The target is the 6-Cys domain of Plasmodium berghei female gametocyte surface protein P47: NIDGCDFTVPKGKGLYKNGFALSEINNDEEICTVHIGRGQNSNAAGLKCPYNLTPAHCFKHVLYEKKYKNGNNVFQTFLLDDVLRTVDIEYYYNAKLSAHIVGIPTIPEKSETVRCVCEHDGKKGIMELKISSSKN

The starting design is a 76-residue minibinder: QRRRFSLHDILGASAATAAYMIEQMSESELESGIRFFTAILAVLQANSDDDEDRALAKSVERNLRNFRAELARKRQ

In silico complex, binder last:
């Protein structure tokens, strides 16, 4: 019903439009991509992961690919506030449902992509949140 | 310098304070609030047996009604 990734149920069955049960993926990992921001239907997204979530406090913390001079890019844990350079980000967490919601009222001027990873029994569901900039 | 109410501030506020805050919001802020609180309401409604979540859901429903009413007023 809302944009997001539910890693506990078959596609189309949970709280969120996207996602898949980790037990059902064939590979060791699979990506669940969600787009929000300018030109999208929503500026909010959800994640349901009752398993091992990295970072544990997603979406307040996210994995973000930082580019280094003359080196390989590395995914590291960052505050989403720092990635988007704003404090206007809204977070909600329901512990009983292991459900996370992020809202981004102010869309950043530069598009950003962040990740949170849900892992259970050697299978990874990667939520990839693509936040589209205010520019065309 | 301008001060902006967060959506989290509205979530924790009394009914009267939340209504006041909603009246101060721009059209774009109201649209964002509707999306955020709609997502929260969906989560709360899925929690079948928690009294605190049911109470919060009623507050969120009230806030959504106020958001939509204010948005409609601003568009007239």

The binder lays helix 3 across the target strands bearing E90, Y92, I101 and G103. Helix 1 meets target E90, and acidic residues just beyond helix 3 reach target N94 and K96. Nothing here is measured; structures and outcomes are all predictions.

Round 1 is R35Q/A42H. Binder R35 hydrogen-bonds to the backbone of target N41 and touches S42, while A42 grazes target L15. Predicted binding goes up sharply, and both swaps stay. Q35 now bonds to the backbone of target N43. H42 rests against target N1, I2 and L15, hydrogen-bonding to N1 and the L15 backbone. Filling that edge probably helps, though the swaps are not separated.

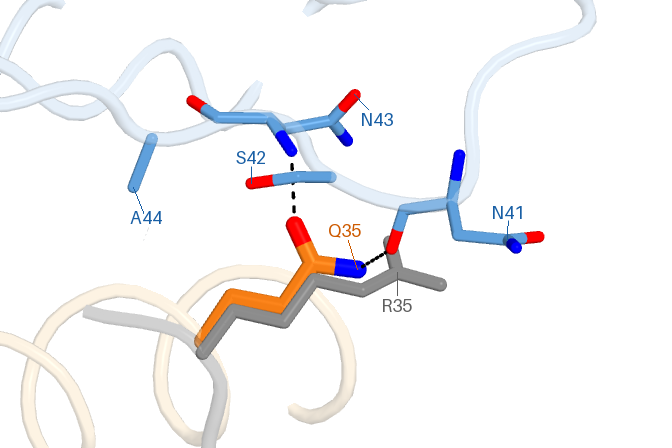
R35Q beside target N41, S42 and N43, with the old side chain gray, the new one orange and the target blue. Throughout, dashed lines are the polar contacts of just the one model drawn; the description keeps to bonds found in a majority of the models.

Round 2 is F36R/A39I. Binder F36 lies across target E90 to Y92 and I101 to G103, and A39 touches I101. This variant is predicted to bind far more weakly than the best design so far and is dropped. It has no reliable pose, so a penalty for burying arginine's charge is only a guess.

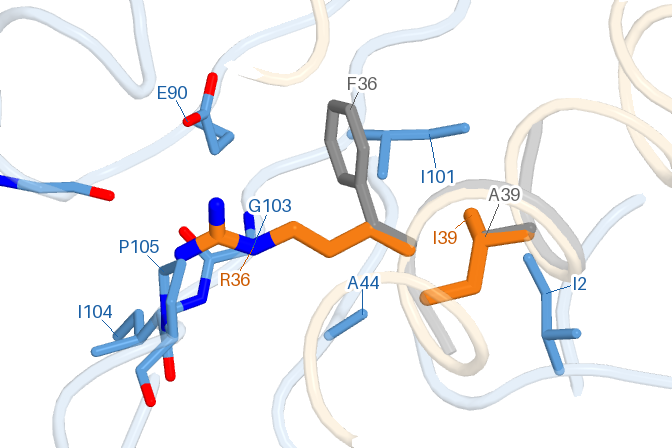
F36R/A39I laid onto the earlier design's pose, near target I2, E90 and I101.

Round 3, A39L/L44Y, changes the alanine on target I101 and a leucine that skims target Y92 and N94. Built from the best design so far, it models as much the weaker binder. L39 adds target I2, A44 and A45, and Y44 hydrogen-bonds to Y92, but binder H42 loses its backbone bond. The combined bulk may unseat the helix.

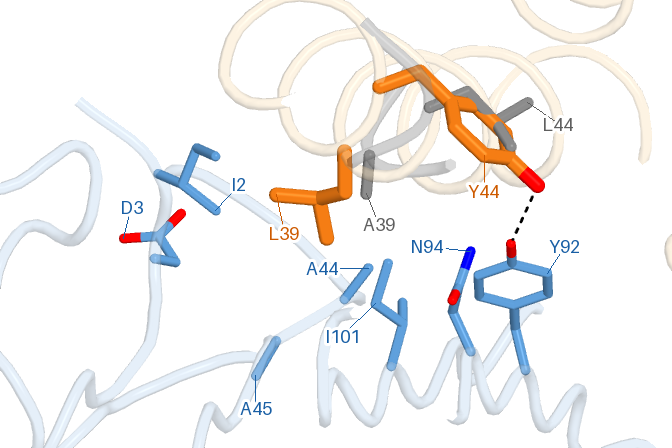
A39L/L44Y with target I2, A44, Y92 and I101.

Round 4 is L11V/A39M, at residues touching target Y92 and I101 respectively. Think of it as neutral for predicted binding; it is not kept. V11 loses steady contact, while M39 reaches the same target residues as L39 did. A flexible chain seems to fit at 39, although a gain and a loss could be cancelling.

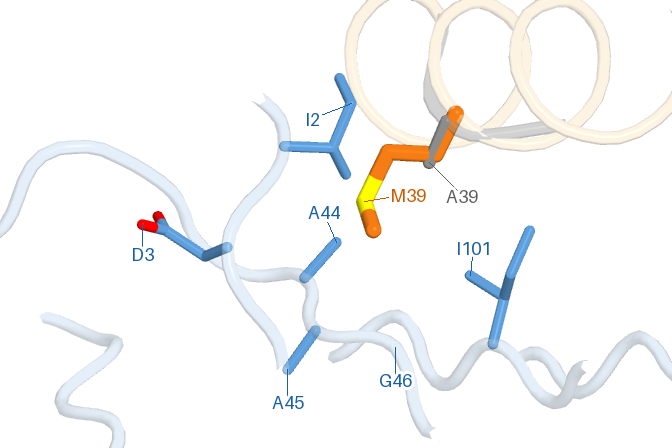
A39M among target I2, A44, A45 and I101.

Round 5, L11V/F36S, shortens the leucine on target Y92 and removes the ring spanning the strands. The predicted call is reduced binding. V11 again has no steady partner, and S36 only brushes target A44 and G103. Lost hydrophobic cover is the likely cost.

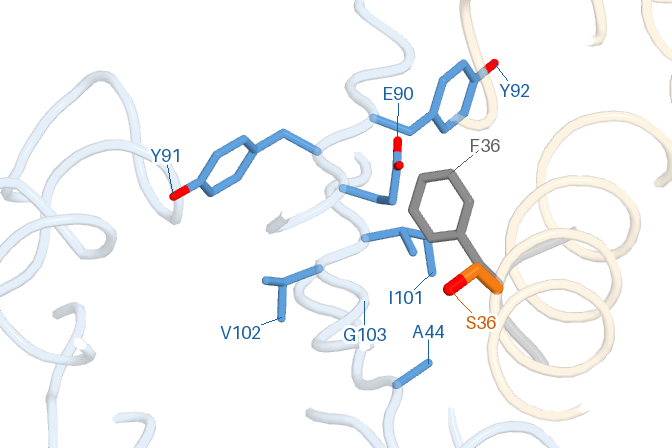
F36S over target E90, Y92, I101 and G103.

Round 6 is I40T/A46E. Binder I40 contacts target Y92 and I101, and A46 scarcely reaches target L15 and L97. Modelled binding stays about where it was, and neither swap is kept. T40 retains only Y92, while E46 settles against L15 and L97, suggesting some latitude at both positions.

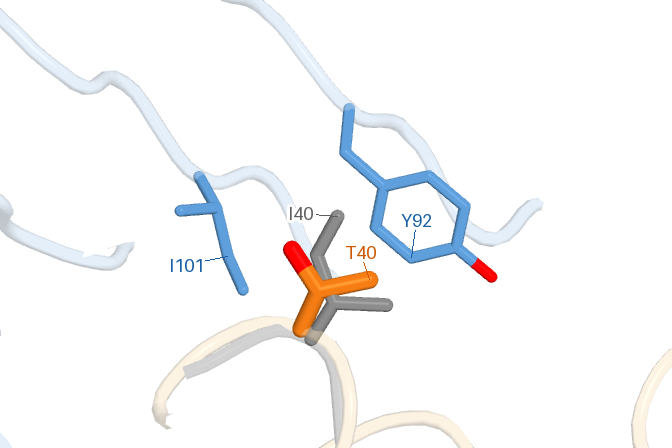
I40T beside target Y92 and I101.

Round 7, H8N/I40V, changes that same isoleucine and binder H8, which makes a backbone hydrogen bond to target E90. The variant is a stronger predicted binder than the best design so far and replaces it. N8 bonds to the backbone of target Y91, V40 keeps Y92, and binder V43 gains Y92. The new bond to the strand may be responsible, but so may the repacking.

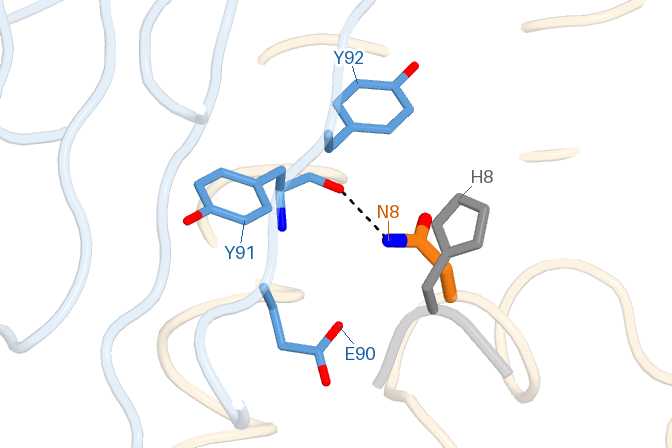
H8N along target E90, Y91 and Y92.

Round 8 is F36M/A39L, replacing the central ring and the alanine now touching target I2 and I101. Made from the new best design, it is computed to be far weaker. M36 keeps most of the ring's partners but misses target G103, and L39 adds target A44. Binder S32 and Q35 lose contacts too, so this end of the helix may sit less well.

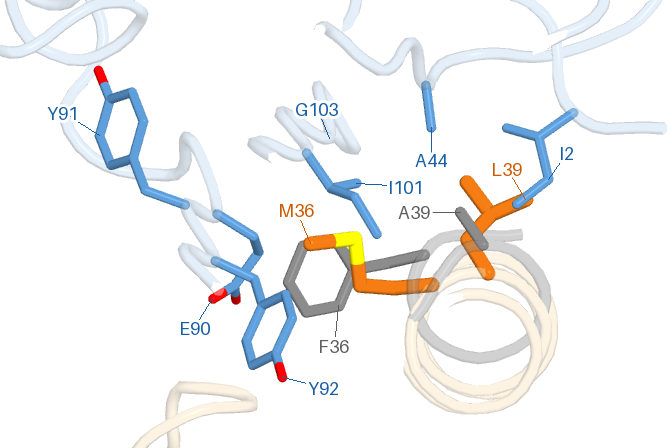
F36M/A39L with target I2, A44, Y92 and I101.

Round 9 is L7M/N47I. Binder L7 holds target E90 through packing and a backbone bond, and N47 leans on target L97. Consider the pair neutral for expected binding, and not carried forward. M7 preserves both interactions and I47 adds target K96, with small gains and losses elsewhere perhaps balancing.

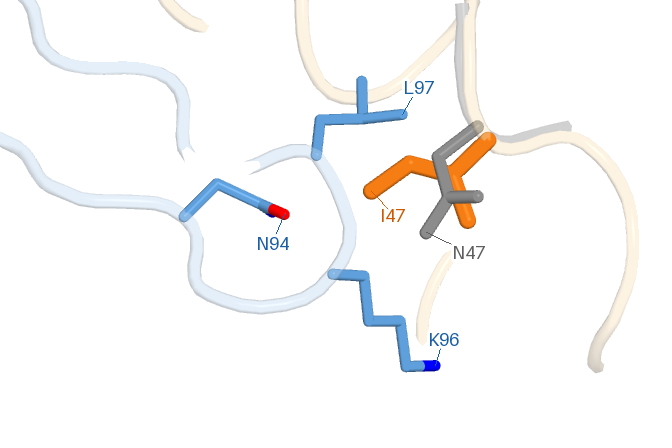
N47I near target N94, K96 and L97.

Round 10 is H42A/D53A. Binder H42 contacts target I2 and bonds to the L15 backbone; D53 hydrogen-bonds to target N94 and forms a salt bridge with K96. The prediction is greatly reduced binding. A42 keeps only I2, and A53 has no lasting contact. Polar anchors go at two separate places, which likely explains the drop without telling us each one's share.

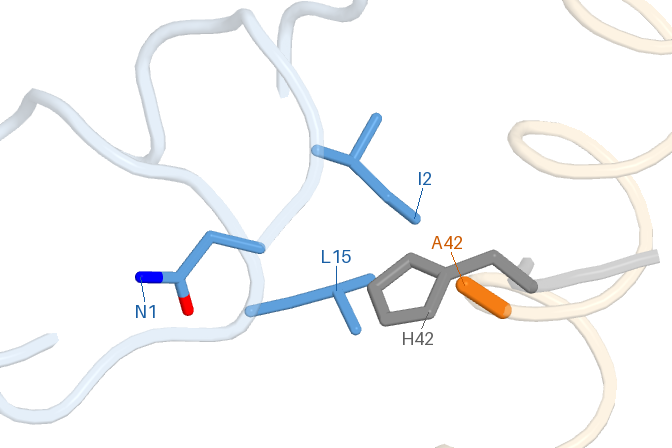
H42A beside target N1, I2 and L15.

Round 11 is A46Y alone, at the fringe of target L15 and L97. Predicted binding holds roughly level, so alanine stays. The tyrosine lies against target G14, L15 and L97, but extra contact at this rim apparently buys little.

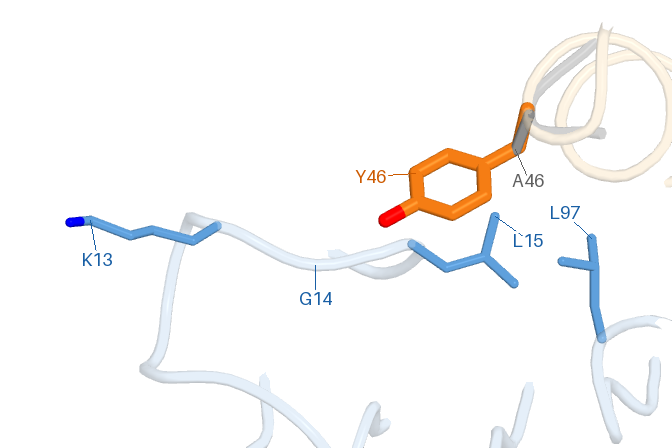
A46Y with target G14, L15 and L97.

Round 12, S6H/T38V, alters residues that just graze target E90 and I2 respectively. In predicted binding, the variant is much like the best design so far, which stands. H6 rests on E90 and V38 still hardly meets I2, so both positions look peripheral.

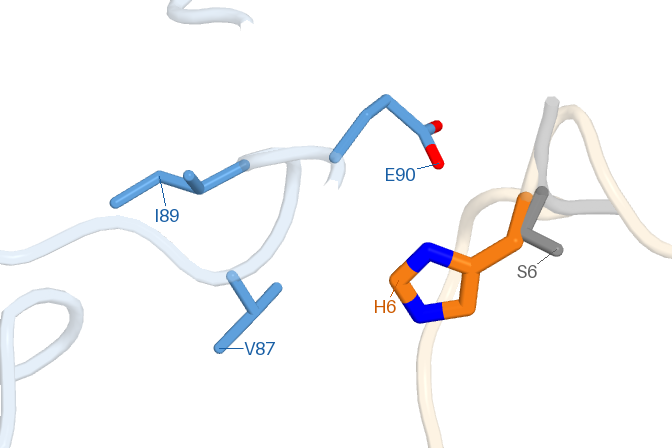
S6H near target V87, I89 and E90.

Round 13 is S32F. The serine touches target P105 and hydrogen-bonds to its backbone. Built on the best design so far, the variant models as the stronger binder and is carried forward. The ring spreads over target N43, E90, G103, I104 and P105, and that broader packing presumably outweighs the lost bond.

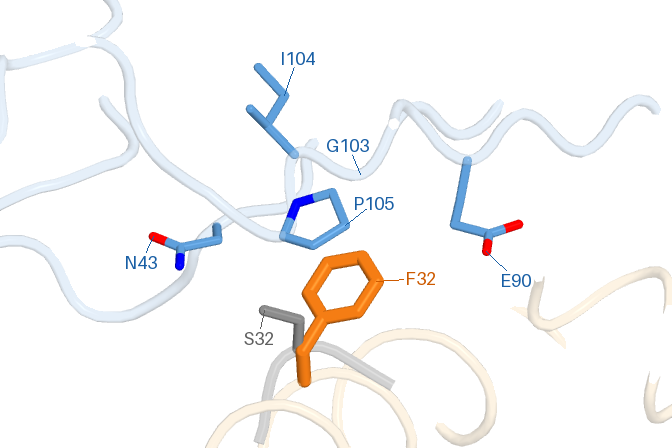
S32F among target N43, E90, G103, I104 and P105.

Round 14, F32Y/A46I, modifies that ring and the alanine near target L15 and L97. Read it as neutral for computed binding; neither swap stays. Y32 gains a hydrogen bond to target E90 but gives up I104, possibly an even trade, and I46 makes fuller contact with L15 and L97.

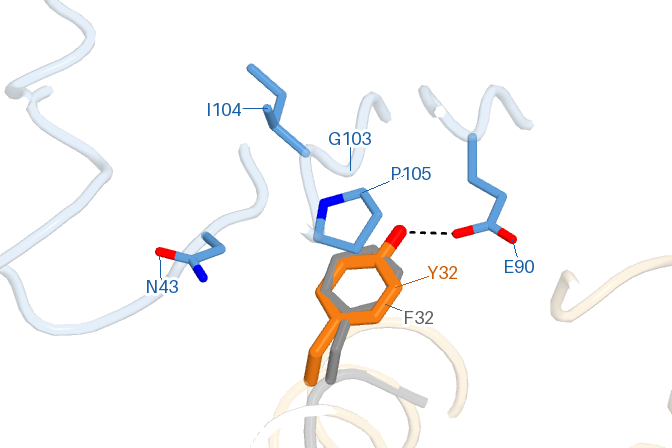
F32Y with target N43, E90, I104 and P105.

Round 15 is Q35H/H42L. Binder Q35 bonds to the backbones of target N41 and N43 and touches S42, while H42 sits on target L15. The predicted call is a large loss of binding. H35 finds no stable partner, and L42 touches target N1 instead of L15. Letting go of either loop could account for it.

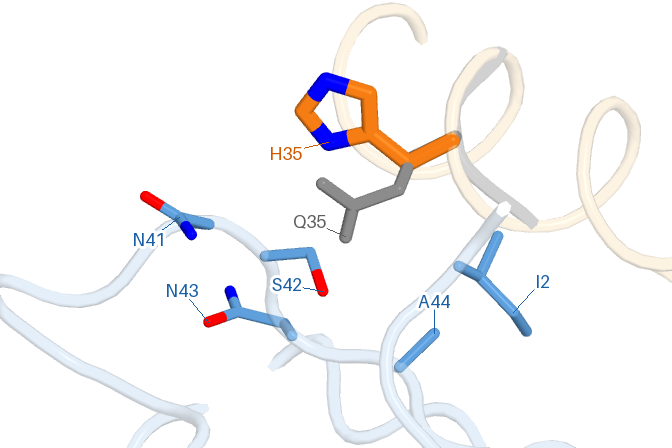
Q35H beside target N41, S42 and N43.

Round 16, Q35Y, changes only that glutamine on the target's N41 to N43 loop. Expected binding goes down. Y35 hydrogen-bonds to target S42 and meets I2 and A44, but these seem a poor substitute for glutamine's grip on the backbone.

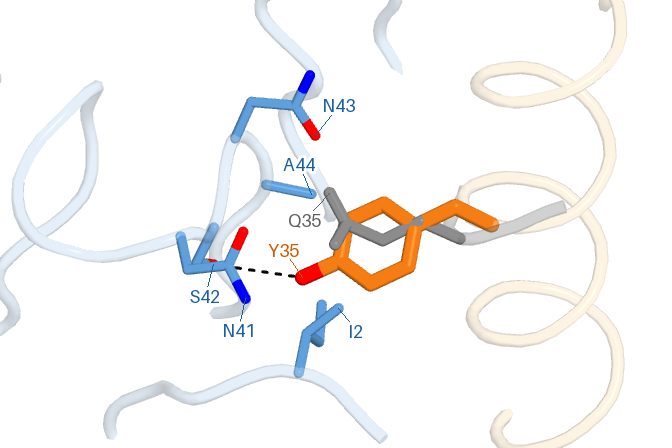
Q35Y with target I2, S42, N43 and A44.

Round 17 is V40F/D50W. Binder V40 touches target Y92, and D50 forms a salt bridge with target K96. This variant is a weaker predicted binder than the best design so far. Both new rings keep those neighbours, but the salt bridge goes and binder F36 loses target Y91 and Y92. Lost charge pairing and crowding are both plausible causes.

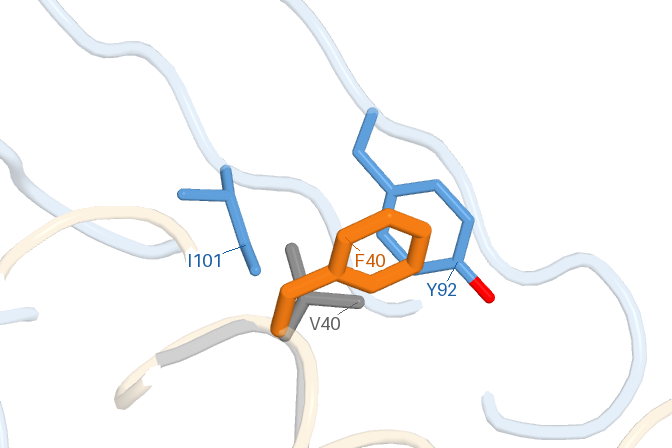
V40F beside target Y92 and I101.

Round 18 is L44F, at a leucine only lightly touching target Y92 and N94. Set against its parent, the best design so far, it is computed to be much the weaker binder. F44 touches them just as lightly, so its own contacts don't explain this. Binder F36, V43 and D50 each lose contact, hinting at a shifted helix.

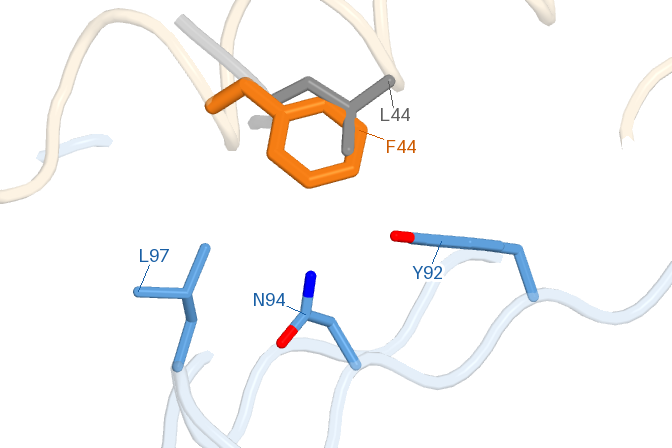
L44F near target Y92, N94 and L97.

The best design overall carries H8N/S32F/R35Q/I40V/A42H and is predicted to bind far better than the start: QRRRFSLNDILGASAATAAYMIEQMSESELEFGIQFFTAVLHVLQANSDDDEDRALAKSVERNLRNFRAELARKRQ

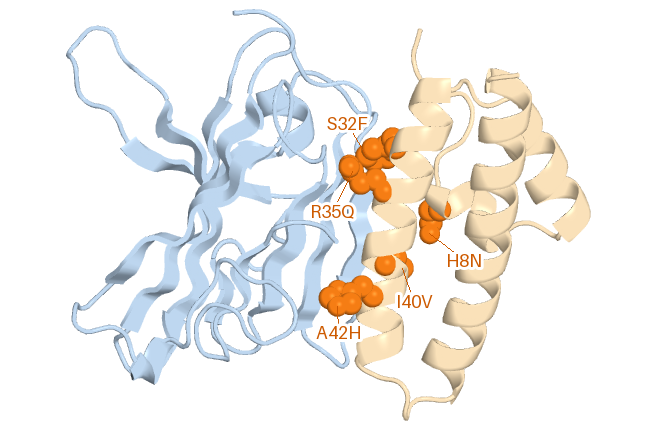
The final complex, with the target pale blue, the binder pale orange and side chains that differ from the start as orange spheres.

The predictions favor a helix with a hydrophobic middle and polar anchors around it. On the binder, that means an aromatic ring at 32 beside target P105, phenylalanine at 36 across the strands, and modest side chains at 39, 40 and 43 over target Y92 and I101. They favor glutamine at 35 for the backbone of target N41 and N43, histidine at 42 for target L15, and acidic residues at 50, 52 and 53 around target K96. Asparagine at 8 is favored together with valine at 40.

Binder positions 6, 7, 38, 46 and 47 accept the swaps tried, with no clear predicted gain. The clearest things to avoid are tyrosine at 35 and phenylalanine at 44. On the evidence of paired swaps only, the predictions also disfavor replacing F36 or H42, putting leucine or isoleucine at 39, and removing the aspartates that face target K96.